# Minibinder designs against a bacterial MaoC-like domain-containing protein

The target is a bacterial MaoC-like domain-containing protein.

Target sequence: MKYFEDFVLGEIEKVGEYYLTQEEIIEYAGKWDPHFFHIDPEAAEKSLFQGLTAAGTHLMAITVLHLVTHQPRVAVLAGLGWDEVRFLGPARPGDTLTLFRECLEVRSSASKPDRGVVKNRLTLSNQKGHPVLNYVDTLLVAKSSGL

Starting minibinder: GKWKYKVEFDEEEGTVTLRRVPADDDDDDDGELIREVDKAAATNPELLKWLLKQLMALYKLAKKEGNEKAAKALMKAYKRGKKLLQ

In silico complex, binder last:
């Protein structure tokens, strides 16, 4: 378990790798974001990115999957918000997406001895090192000293 | 090194926030950190213990990155806080 006290400013961790398939892109977007450039590979060739791309919200879901399944798991009490969400480039069928987590800010108070607040910058990048998603994730995290 | 570290104590909330900011040639990093450590020490010994752990970890990172200015400020603040914790 990764507790509040285990976060150190400026540390960058690789949190996961995810192989993105055409099948899952179409399945996700068919339900949640049915723009033609996310669901129809032939039609998507006429789009801005000249091919099928994953929905932005699908990329957010992939990051959440890695954050929840990465070991050691963070002792999350609550998500407090997402800020500065940017879709920086296309994610395509066959991409391997790597998630990096950087600790931006840690905050503690005497009045809340069982928990603290952590802000992390999350960057999802393709196999060429190009970022496709970046955002700030604010978490309420249990302290190990508060158990 | 390109970074410096800010410690901010909020008296009304009783909170200590640490974050990394771009280094600035005009800042008095030593004095700012020490003042915030003194404020944390006056509030709660568990808060001071947590802050000391963070300062030491950041010192090691700053040394590893060759950031001698930040490392000196961090160690000075750490030593101050250790003395106050006795």
């Amino acid at each position: 378990m990764k507790y509040f006290e285990d976060f150190v400013l400026g540390e960058i961790e690789k949190v996961g790798e995810y192989y993105l398939t055409q099948e899952e892109i179409i399945e996700y977007a068919g339900k949640w974001d049915p723009h033609f450039f996310h669901i129809d590979p032939e039609a998507a060739e006429k789009s801005l990115f000249q091919g099928l791309t994953a929905a932005g919200t699908h990329l957010m879901a992939i990051t959440v999957l890695h954050l929840v399944t990465h070991q050691p798991r963070v002792a999350v009490l609550a998500g407090l918000g997402w800020d500065e969400v940017r879709f920086l480039g296309p994610a395509r069928p066959g991409d391997t997406l790597t998630l990096f987590r950087e600790c931006l800010e840690v905050r503690s108070s005497a009045s809340k001895p069982d928990r603290g607040v952590v802000k992390n910058r999350l960057t999802l990048s393709n196999q060429k090192g190009h970022p496709v998603l970046n955002y700030v994730d604010t978490l309420l995290v249990a302290k190990s000293s508060g158990l | 090194g390109k970074w410096k570290y800010k410690v901010e104590f909020d008296e009304e909330e009783g909170t200590v926030t640490l974050r990394r900011v771009p280094a600035d040639d005009d800042d008095d990093d030593d004095g700012e950190l020490i003042r915030e450590v003194d404020k944390a020490a006056a509030t709660n010994p568990e808060l001071l213990k947590w802050l000391l752990k963070q300062l030491m970890a950041l010192y090691k990172l700053a040394k590893k990155e060759g950031n001698e200015k930040a490392a000196k400020a961090l160690m000075k603040a750490y030593k101050r806080g250790k003395k106050l914790l006795q």

All structures and effects on binding described here are computed predictions, not laboratory measurements.

## 1. Thr15 to Arg, Leu47 to Asp, Trp50 to Glu

Thr15, on the binder's second strand, rests against target Arg107 and Ser109. On its second helix, Leu47 meets target Ser108 and Ser109, while Trp50 covers target Phe4, Val106 and Ser108.

The design comes out far behind the start in the prediction, with no reliable placement on the target. Putting acids in place of hydrophobic side chains probably makes this surface costly to bury.

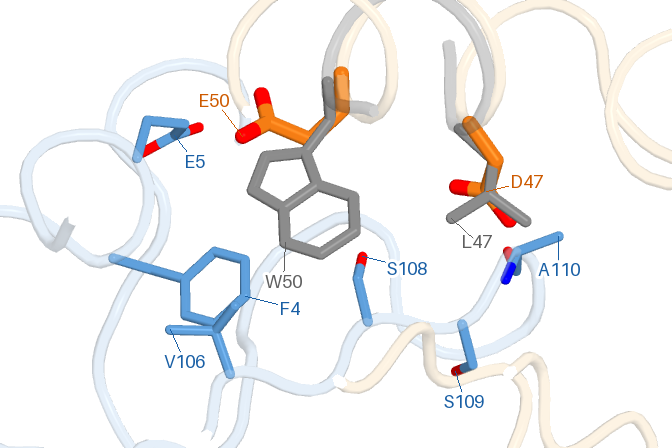
Trp50 to Glu and Leu47 to Asp, overlaid on the earlier pose near target Phe4, Val106 and Ser108, with old side chains gray, new ones orange and target residues blue. Each close-up shows one of several predicted models, with close polar atoms joined by dashes; a bond that most other predictions lack is treated as absent in the text.

## 2. Glu13 to Asp, Arg20 to Gly, Leu61 to Val

Binder loop residue Glu13 grazes target Ser109 and Ser111, strand residue Arg20 forms a salt bridge with target Glu102, and helix residue Leu61 just reaches target Leu9.

These mutations are expected to reduce affinity, and the binding geometry is uncertain. Glycine cannot form the salt bridge and may also loosen the strand.

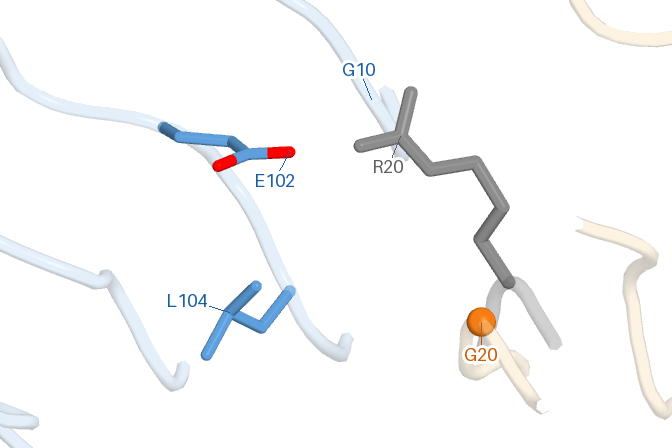
Arg20 to Gly beside target Gly10, Glu102 and Leu104.

## 3. Thr15 to Gln, Thr17 to Phe, Trp50 to Gln

Both binder threonines touch target Arg107, with Thr15 also meeting Ser109 and Thr17 meeting Glu105. Trp50 lies over target Phe4, Val106 and Ser108.

By the model, this design is much less likely to bind, and no dependable complex emerges. Glutamine lacks tryptophan's broad ring, and small threonines may fit beside the target's charged side chains better than their replacements.

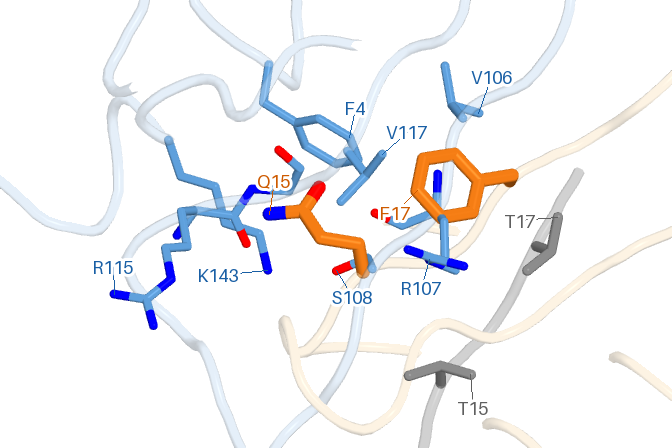
Thr17 to Phe and Thr15 to Gln, overlaid on the earlier pose, with target Val106, Arg107 and Ser108.

## 4. Leu47 to Tyr, Leu58 to Asp, Leu61 to Ala

Along the binder helix, Leu47 contacts target Ser108 and Ser109, Leu58 sits against target Leu9, and Leu61 brushes that same leucine.

Predicted affinity falls sharply, and the new contacts are unresolved. An aspartate beside the target's hydrophobic Leu9 is a plausible liability, as is a bulky tyrosine at binder position 47.

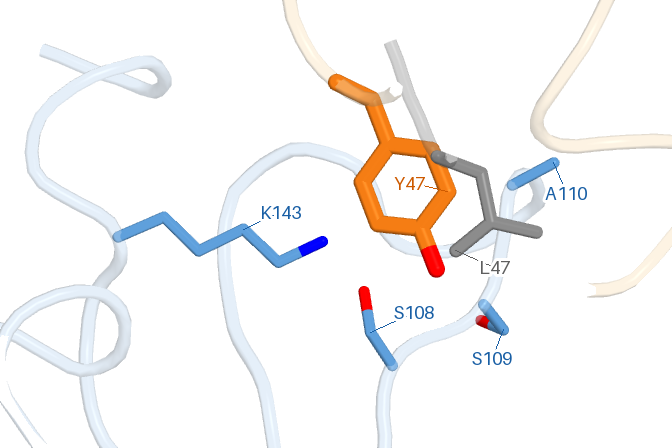
Leu47 to Tyr, superimposed on the earlier pose near target Ser108, Ser109 and Ala110.

## 5. Leu18 to Phe, Arg20 to Lys, Gln54 to Phe

Binder Leu18 touches target Leu9 and Val106 and shares a backbone hydrogen bond with the latter. Arg20 pairs with target Glu102, and Gln54 hydrogen-bonds to the backbone of target Phe7.

The prediction puts this design far behind and cannot place it with confidence. The added rings may crowd the interface, and phenylalanine cannot replace glutamine's side-chain hydrogen bond.

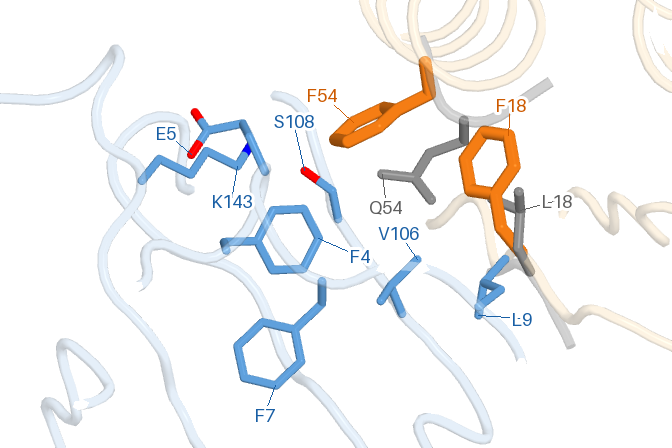
Leu18 to Phe and Gln54 to Phe near target Phe7, Leu9 and Val106.

## 6. Val16 to Leu, Arg20 to Met, Ala57 to Phe

Binder Val16 makes a backbone hydrogen bond with target Ser108, Arg20 bridges to target Glu102, and Ala57 touches target Val8.

The design comes out about level in the prediction, so the start remains the current lead. Leu16 keeps the backbone bond. Met20 meets target Leu9 and Gly10 and pairs with the Leu104 backbone, while Phe57 covers target Val8, Leu9 and Glu11. These gains may offset the missing salt bridge, which appears dispensable.

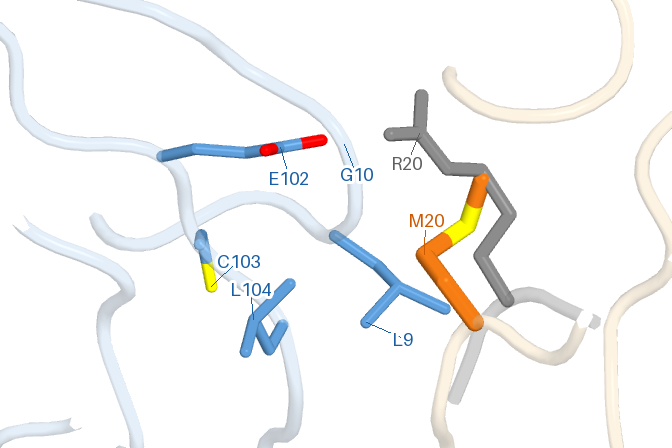
Arg20 to Met among target Leu9, Gly10, Glu102 and Leu104.

## 7. Gly14 to Asn, Val16 to Ala, Leu61 to Phe

Binder Gly14 skims target Ser108 through Ala110, Val16 pairs with the target Ser108 backbone, and Leu61 lightly touches target Leu9.

The combination is expected to enhance affinity and becomes the current lead. Asn14 rests on target Ala110 and forms a backbone hydrogen bond with it, while Ala16 preserves the existing pairing. Phe61 spreads over target Val8, Gly10 and Glu11. Longer strand pairing and broader ring packing could both contribute.

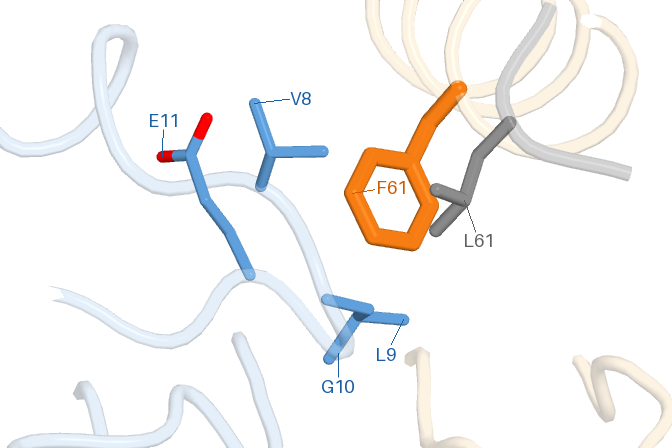
Leu61 to Phe beside target Val8, Leu9, Gly10 and Glu11.

## 8. Asn14 to Gly, Ala16 to Ile, Leu47 to Phe

In the current lead, Asn14 and Ala16 bond to the backbones of target Ala110 and Ser108, respectively. Leu47 lies along target Ser108 through Ala110.

This design is less likely to bind, by the model, and its position is uncertain. Isoleucine and phenylalanine both add bulk near the same stretch of target and may compete for room.

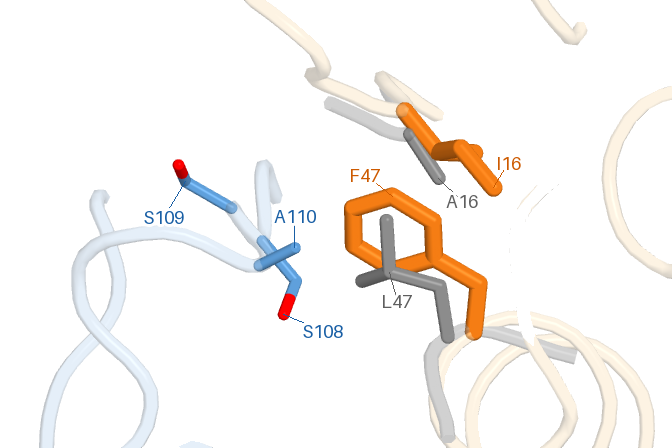
Leu47 to Phe and Ala16 to Ile near target Ser108, Ser109 and Ala110.

## 9. Asn14 to Gly, Ala57 to Lys, Leu58 to Ala

Binder Asn14 pairs with target Ala110, Ala57 now only grazes target Val8, and Leu58 contacts target Leu9.

The design comes out ahead in the prediction and takes over as the current lead. Gly14 keeps the backbone bond, so that bond does not require asparagine. Lys57 hydrogen-bonds to the backbones of target Glu5 and Phe7, whose carbonyl oxygens should suit its amino group. Binder Arg20 trades its salt bridge for backbone pairing with target Leu104. These bonds may outweigh the packing lost at position 58 and between Leu18 and target Val106.

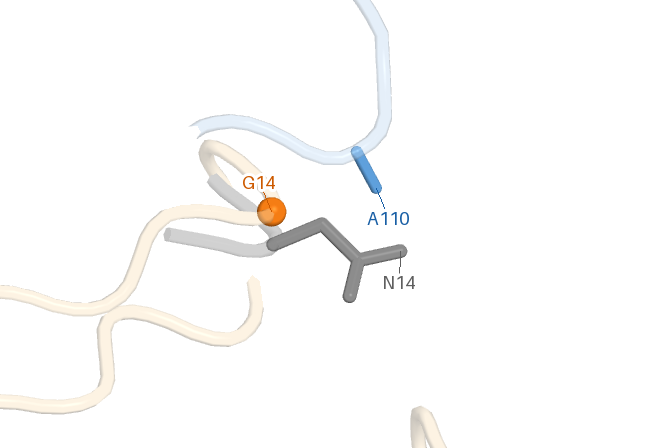
Asn14 to Gly next to target Ala110.

## 10. Arg19 to His, Arg20 to Tyr, Leu47 to Ser

Binder Arg19 leans on target Glu105, Arg20 meets target Gly10 and the Leu104 backbone, and Leu47 covers target Ser108 through Ala110.

Affinity is expected to drop greatly. His19 gains a hydrogen bond to target Glu105 and Tyr20 adds contact with target Leu9, but Ser47 hardly reaches target Ala110. Binder Gly14 loses its bond to the target, and Thr15 leaves target Ser109. Loosening at this end probably outweighs the gains.

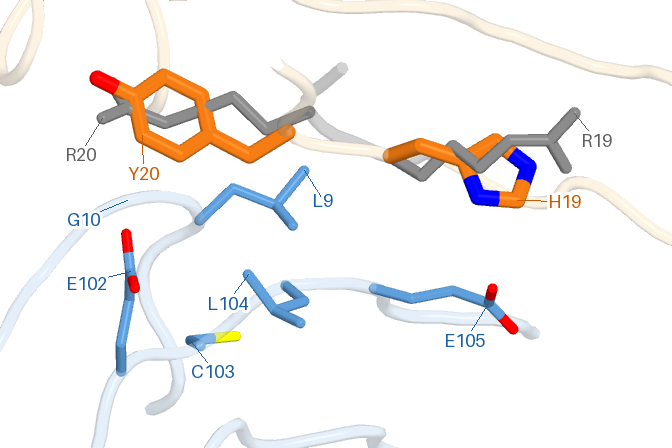
Arg20 to Tyr and Arg19 to His near target Leu9, Gly10, Leu104 and Glu105.

## 11. Arg20 to Pro, Leu47 to Met, Lys57 to Arg

Binder Arg20 pairs with target Leu104, Leu47 rests on target Ser108 through Ala110, and Lys57 bonds to target Glu5 and Phe7.

The model finds binding far less likely and offers no trustworthy arrangement. Proline is a reasonable suspect, since it lacks a backbone amide hydrogen and tends to disrupt strands, though the other mutations may share the cost.

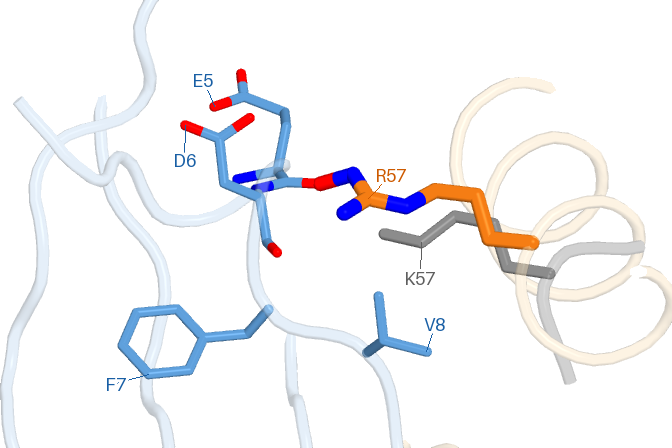
Lys57 to Arg beside target Glu5, Asp6, Phe7 and Val8.

## 12. Gly14 to Phe, Thr15 to Met, Thr17 to His

Binder Gly14 bonds to target Ala110, while Thr15 and Thr17 lie along target Glu105, Arg107 and Ser109.

This design falls far behind in the prediction, without a well-defined interface. The larger side chains may keep the binder and target strands from aligning.

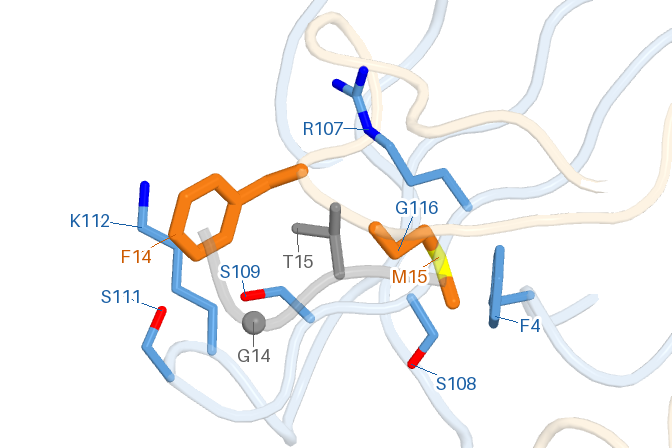
Gly14 to Phe and Thr15 to Met, overlaid on the earlier pose near target Arg107, Ser108 and Ser109.

## 13. Glu13 to His, Ala16 to Phe, Leu47 to Lys

Binder Glu13 brushes target Ser109, Ala16 pairs with target Ser108, and Leu47 covers target Ser108 through Ala110.

The mutations are expected to reduce affinity substantially, and the contacts cannot be read reliably. A rigid ring at position 16 may be too large, while lysine brings charge to a site of nonpolar packing.

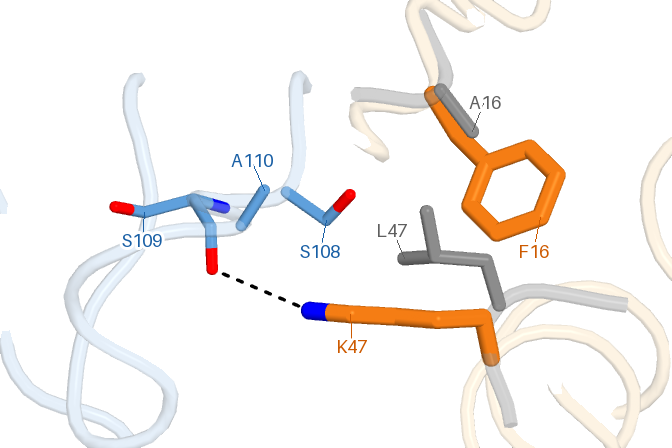
Leu47 to Lys and Ala16 to Phe near target Ser108, Ser109 and Ala110.

## 14. Trp3 to Lys, Asp29 to Met, Leu52 to Ala

Trp3 is on the binder's first strand, Asp29 on its first helix and Leu52 on its second helix. None touches the target consistently.

The design is more likely to bind, by the model, and becomes the current lead. The new residues make no lasting target contact either, so contacts do not explain the gain. An effect on the binder's own fold is possible.

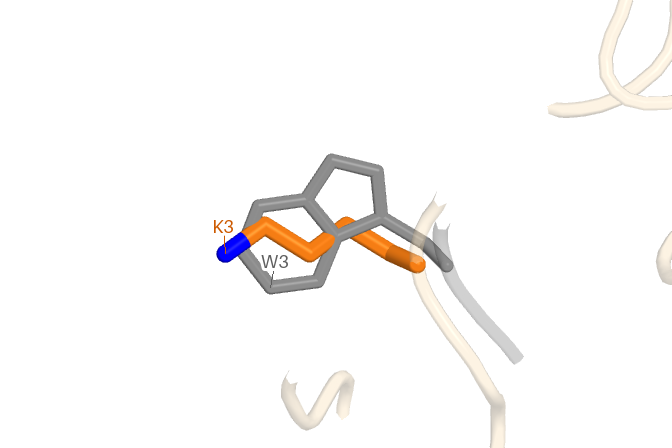
Trp3 to Lys, with no target residue near enough to show.

## 15. Gly14 to Met, Trp50 to Ile, Phe61 to Met

Binder Gly14 pairs with target Ala110. Trp50 spans target Phe4 and Val106 through Ser108, and Phe61 covers target Val8, Gly10 and Glu11.

The design comes out behind in the prediction. Met14 and Met61 preserve their predecessors' contacts, but Ile50 reaches only target Ser108. Uncovering the target's hydrophobic Phe4 and Val106 is the likeliest cost, consistent with the earlier replacements of Trp50.

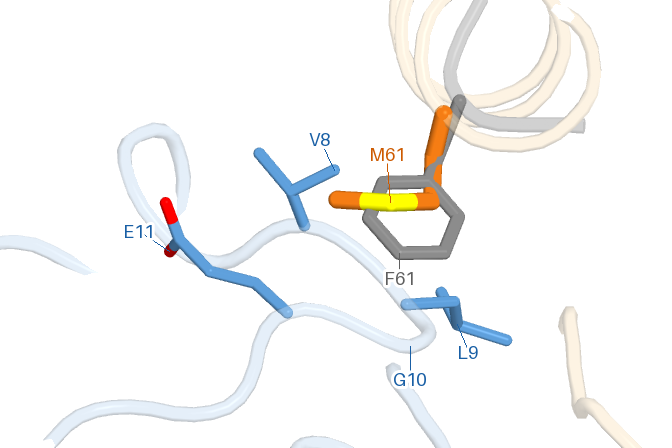
Phe61 to Met beside target Val8, Leu9, Gly10 and Glu11.

## 16. Leu18 to His, Arg19 to Phe, Phe61 to Leu

Binder Leu18 touches target Leu9 and pairs with the Val106 backbone. Arg19 meets target Glu105, and Phe61 lies over target Val8, Gly10 and Glu11.

A large loss of affinity is predicted, with no clear binding mode. Polar histidine probably suits the target's leucine poorly, and Phe19 removes a positive charge beside the target's glutamate.

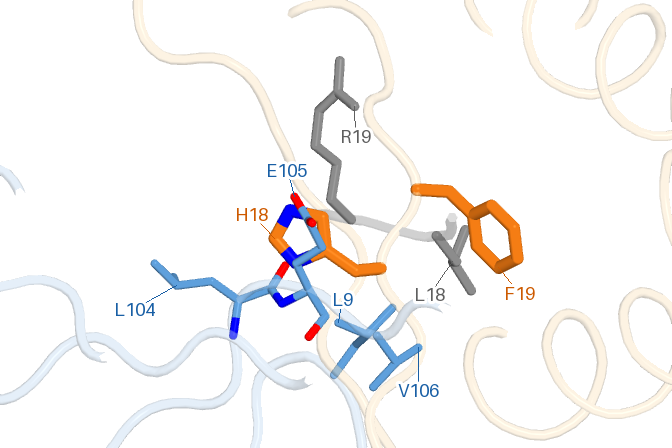
Leu18 to His and Arg19 to Phe, superimposed on the earlier pose near target Leu9, Glu105 and Val106.

## 17. Tyr5 to Phe, Lys57 to Leu, Phe61 to Tyr

Tyr5, on the binder's first strand, touches target Leu9. Lys57 bonds to target Glu5 and Phe7, and Phe61 covers target Val8, Gly10 and Glu11.

By the model, binding becomes much less likely. Phe5 and Tyr61 retain the packing, and Tyr61 even adds a hydrogen bond to the target Ile12 backbone. Leu57 touches target Val8 but loses lysine's hydrogen bonds. That loss may matter here, although earlier leads manage with alanine.

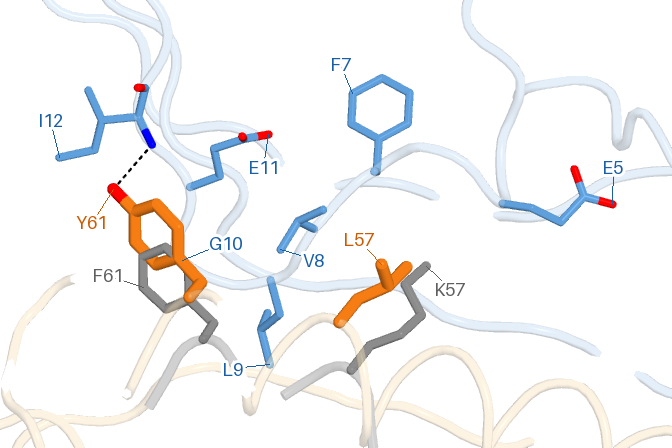
Phe61 to Tyr and Lys57 to Leu near target Glu5, Phe7, Val8 and Ile12.

## 18. Thr15 to Arg, Ala16 to Ile, Thr17 to Val

Binder Thr15 and Thr17 flank target Arg107, and Ala16 pairs with the target Ser108 backbone.

The design finishes far behind the current lead in the prediction, and its placement is unreliable. Arg15 may repel target Arg107, Ile16 may crowd its surroundings, and Val17 removes a hydroxyl beside charged target residues.

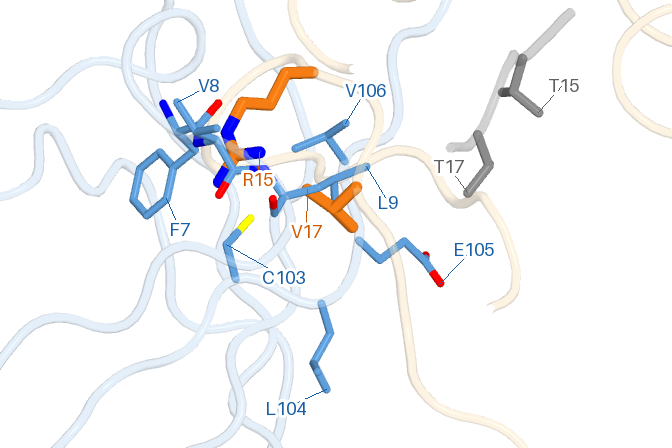
Thr15 to Arg and Thr17 to Val, overlaid on the earlier pose, with target Leu9, Glu105 and Val106.

## The final design and what the target favors

Design 14 is the best overall, far ahead of the start in the prediction and with a confidently modelled interface. It carries Trp3 to Lys, Val16 to Ala, Asp29 to Met, Leu52 to Ala, Ala57 to Lys, Leu58 to Ala and Leu61 to Phe.

Final sequence: GKKKYKVEFDEEEGTATLRRVPADDDDDMDGELIREVDKAAATNPELLKWLAKQLMKAYKFAKKEGNEKAAKALMKAYKRGKKLLQ

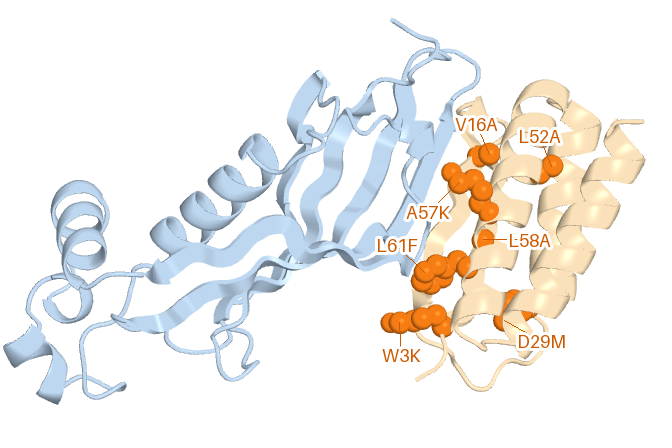
The final complex, with the target pale blue, the binder pale orange and side chains that differ from the start as orange spheres.

The predictions favor a binder strand whose positions 14, 16, 18 and 20 pair, backbone to backbone, with target Ala110, Ser108, Val106 and Leu104. Side-chain preferences are inferences, since every mutation comes in a group. The favored strand has glycine or asparagine at 14, alanine at 16, threonines at 15 and 17 beside target Arg107, leucine at 18 against target Leu9, and arginine at 19 beside target Glu105. Position 20 appears not to need a salt bridge.

On the binder helix, the predictions favor leucine at 47 against target Ser108 through Ala110, and tryptophan at 50 over target Phe4 and Val106. They also favor lysine at 57, donating hydrogen bonds to the target backbone at Glu5 and Phe7, and phenylalanine at 61 across target Val8, Gly10 and Glu11.

Every design that replaces binder Thr15, Thr17, Leu18, Leu47 or Trp50 comes out behind. The predictions argue against charge at the hydrophobic contacts, glycine or proline at 20, and aromatic bulk along positions 14 to 18.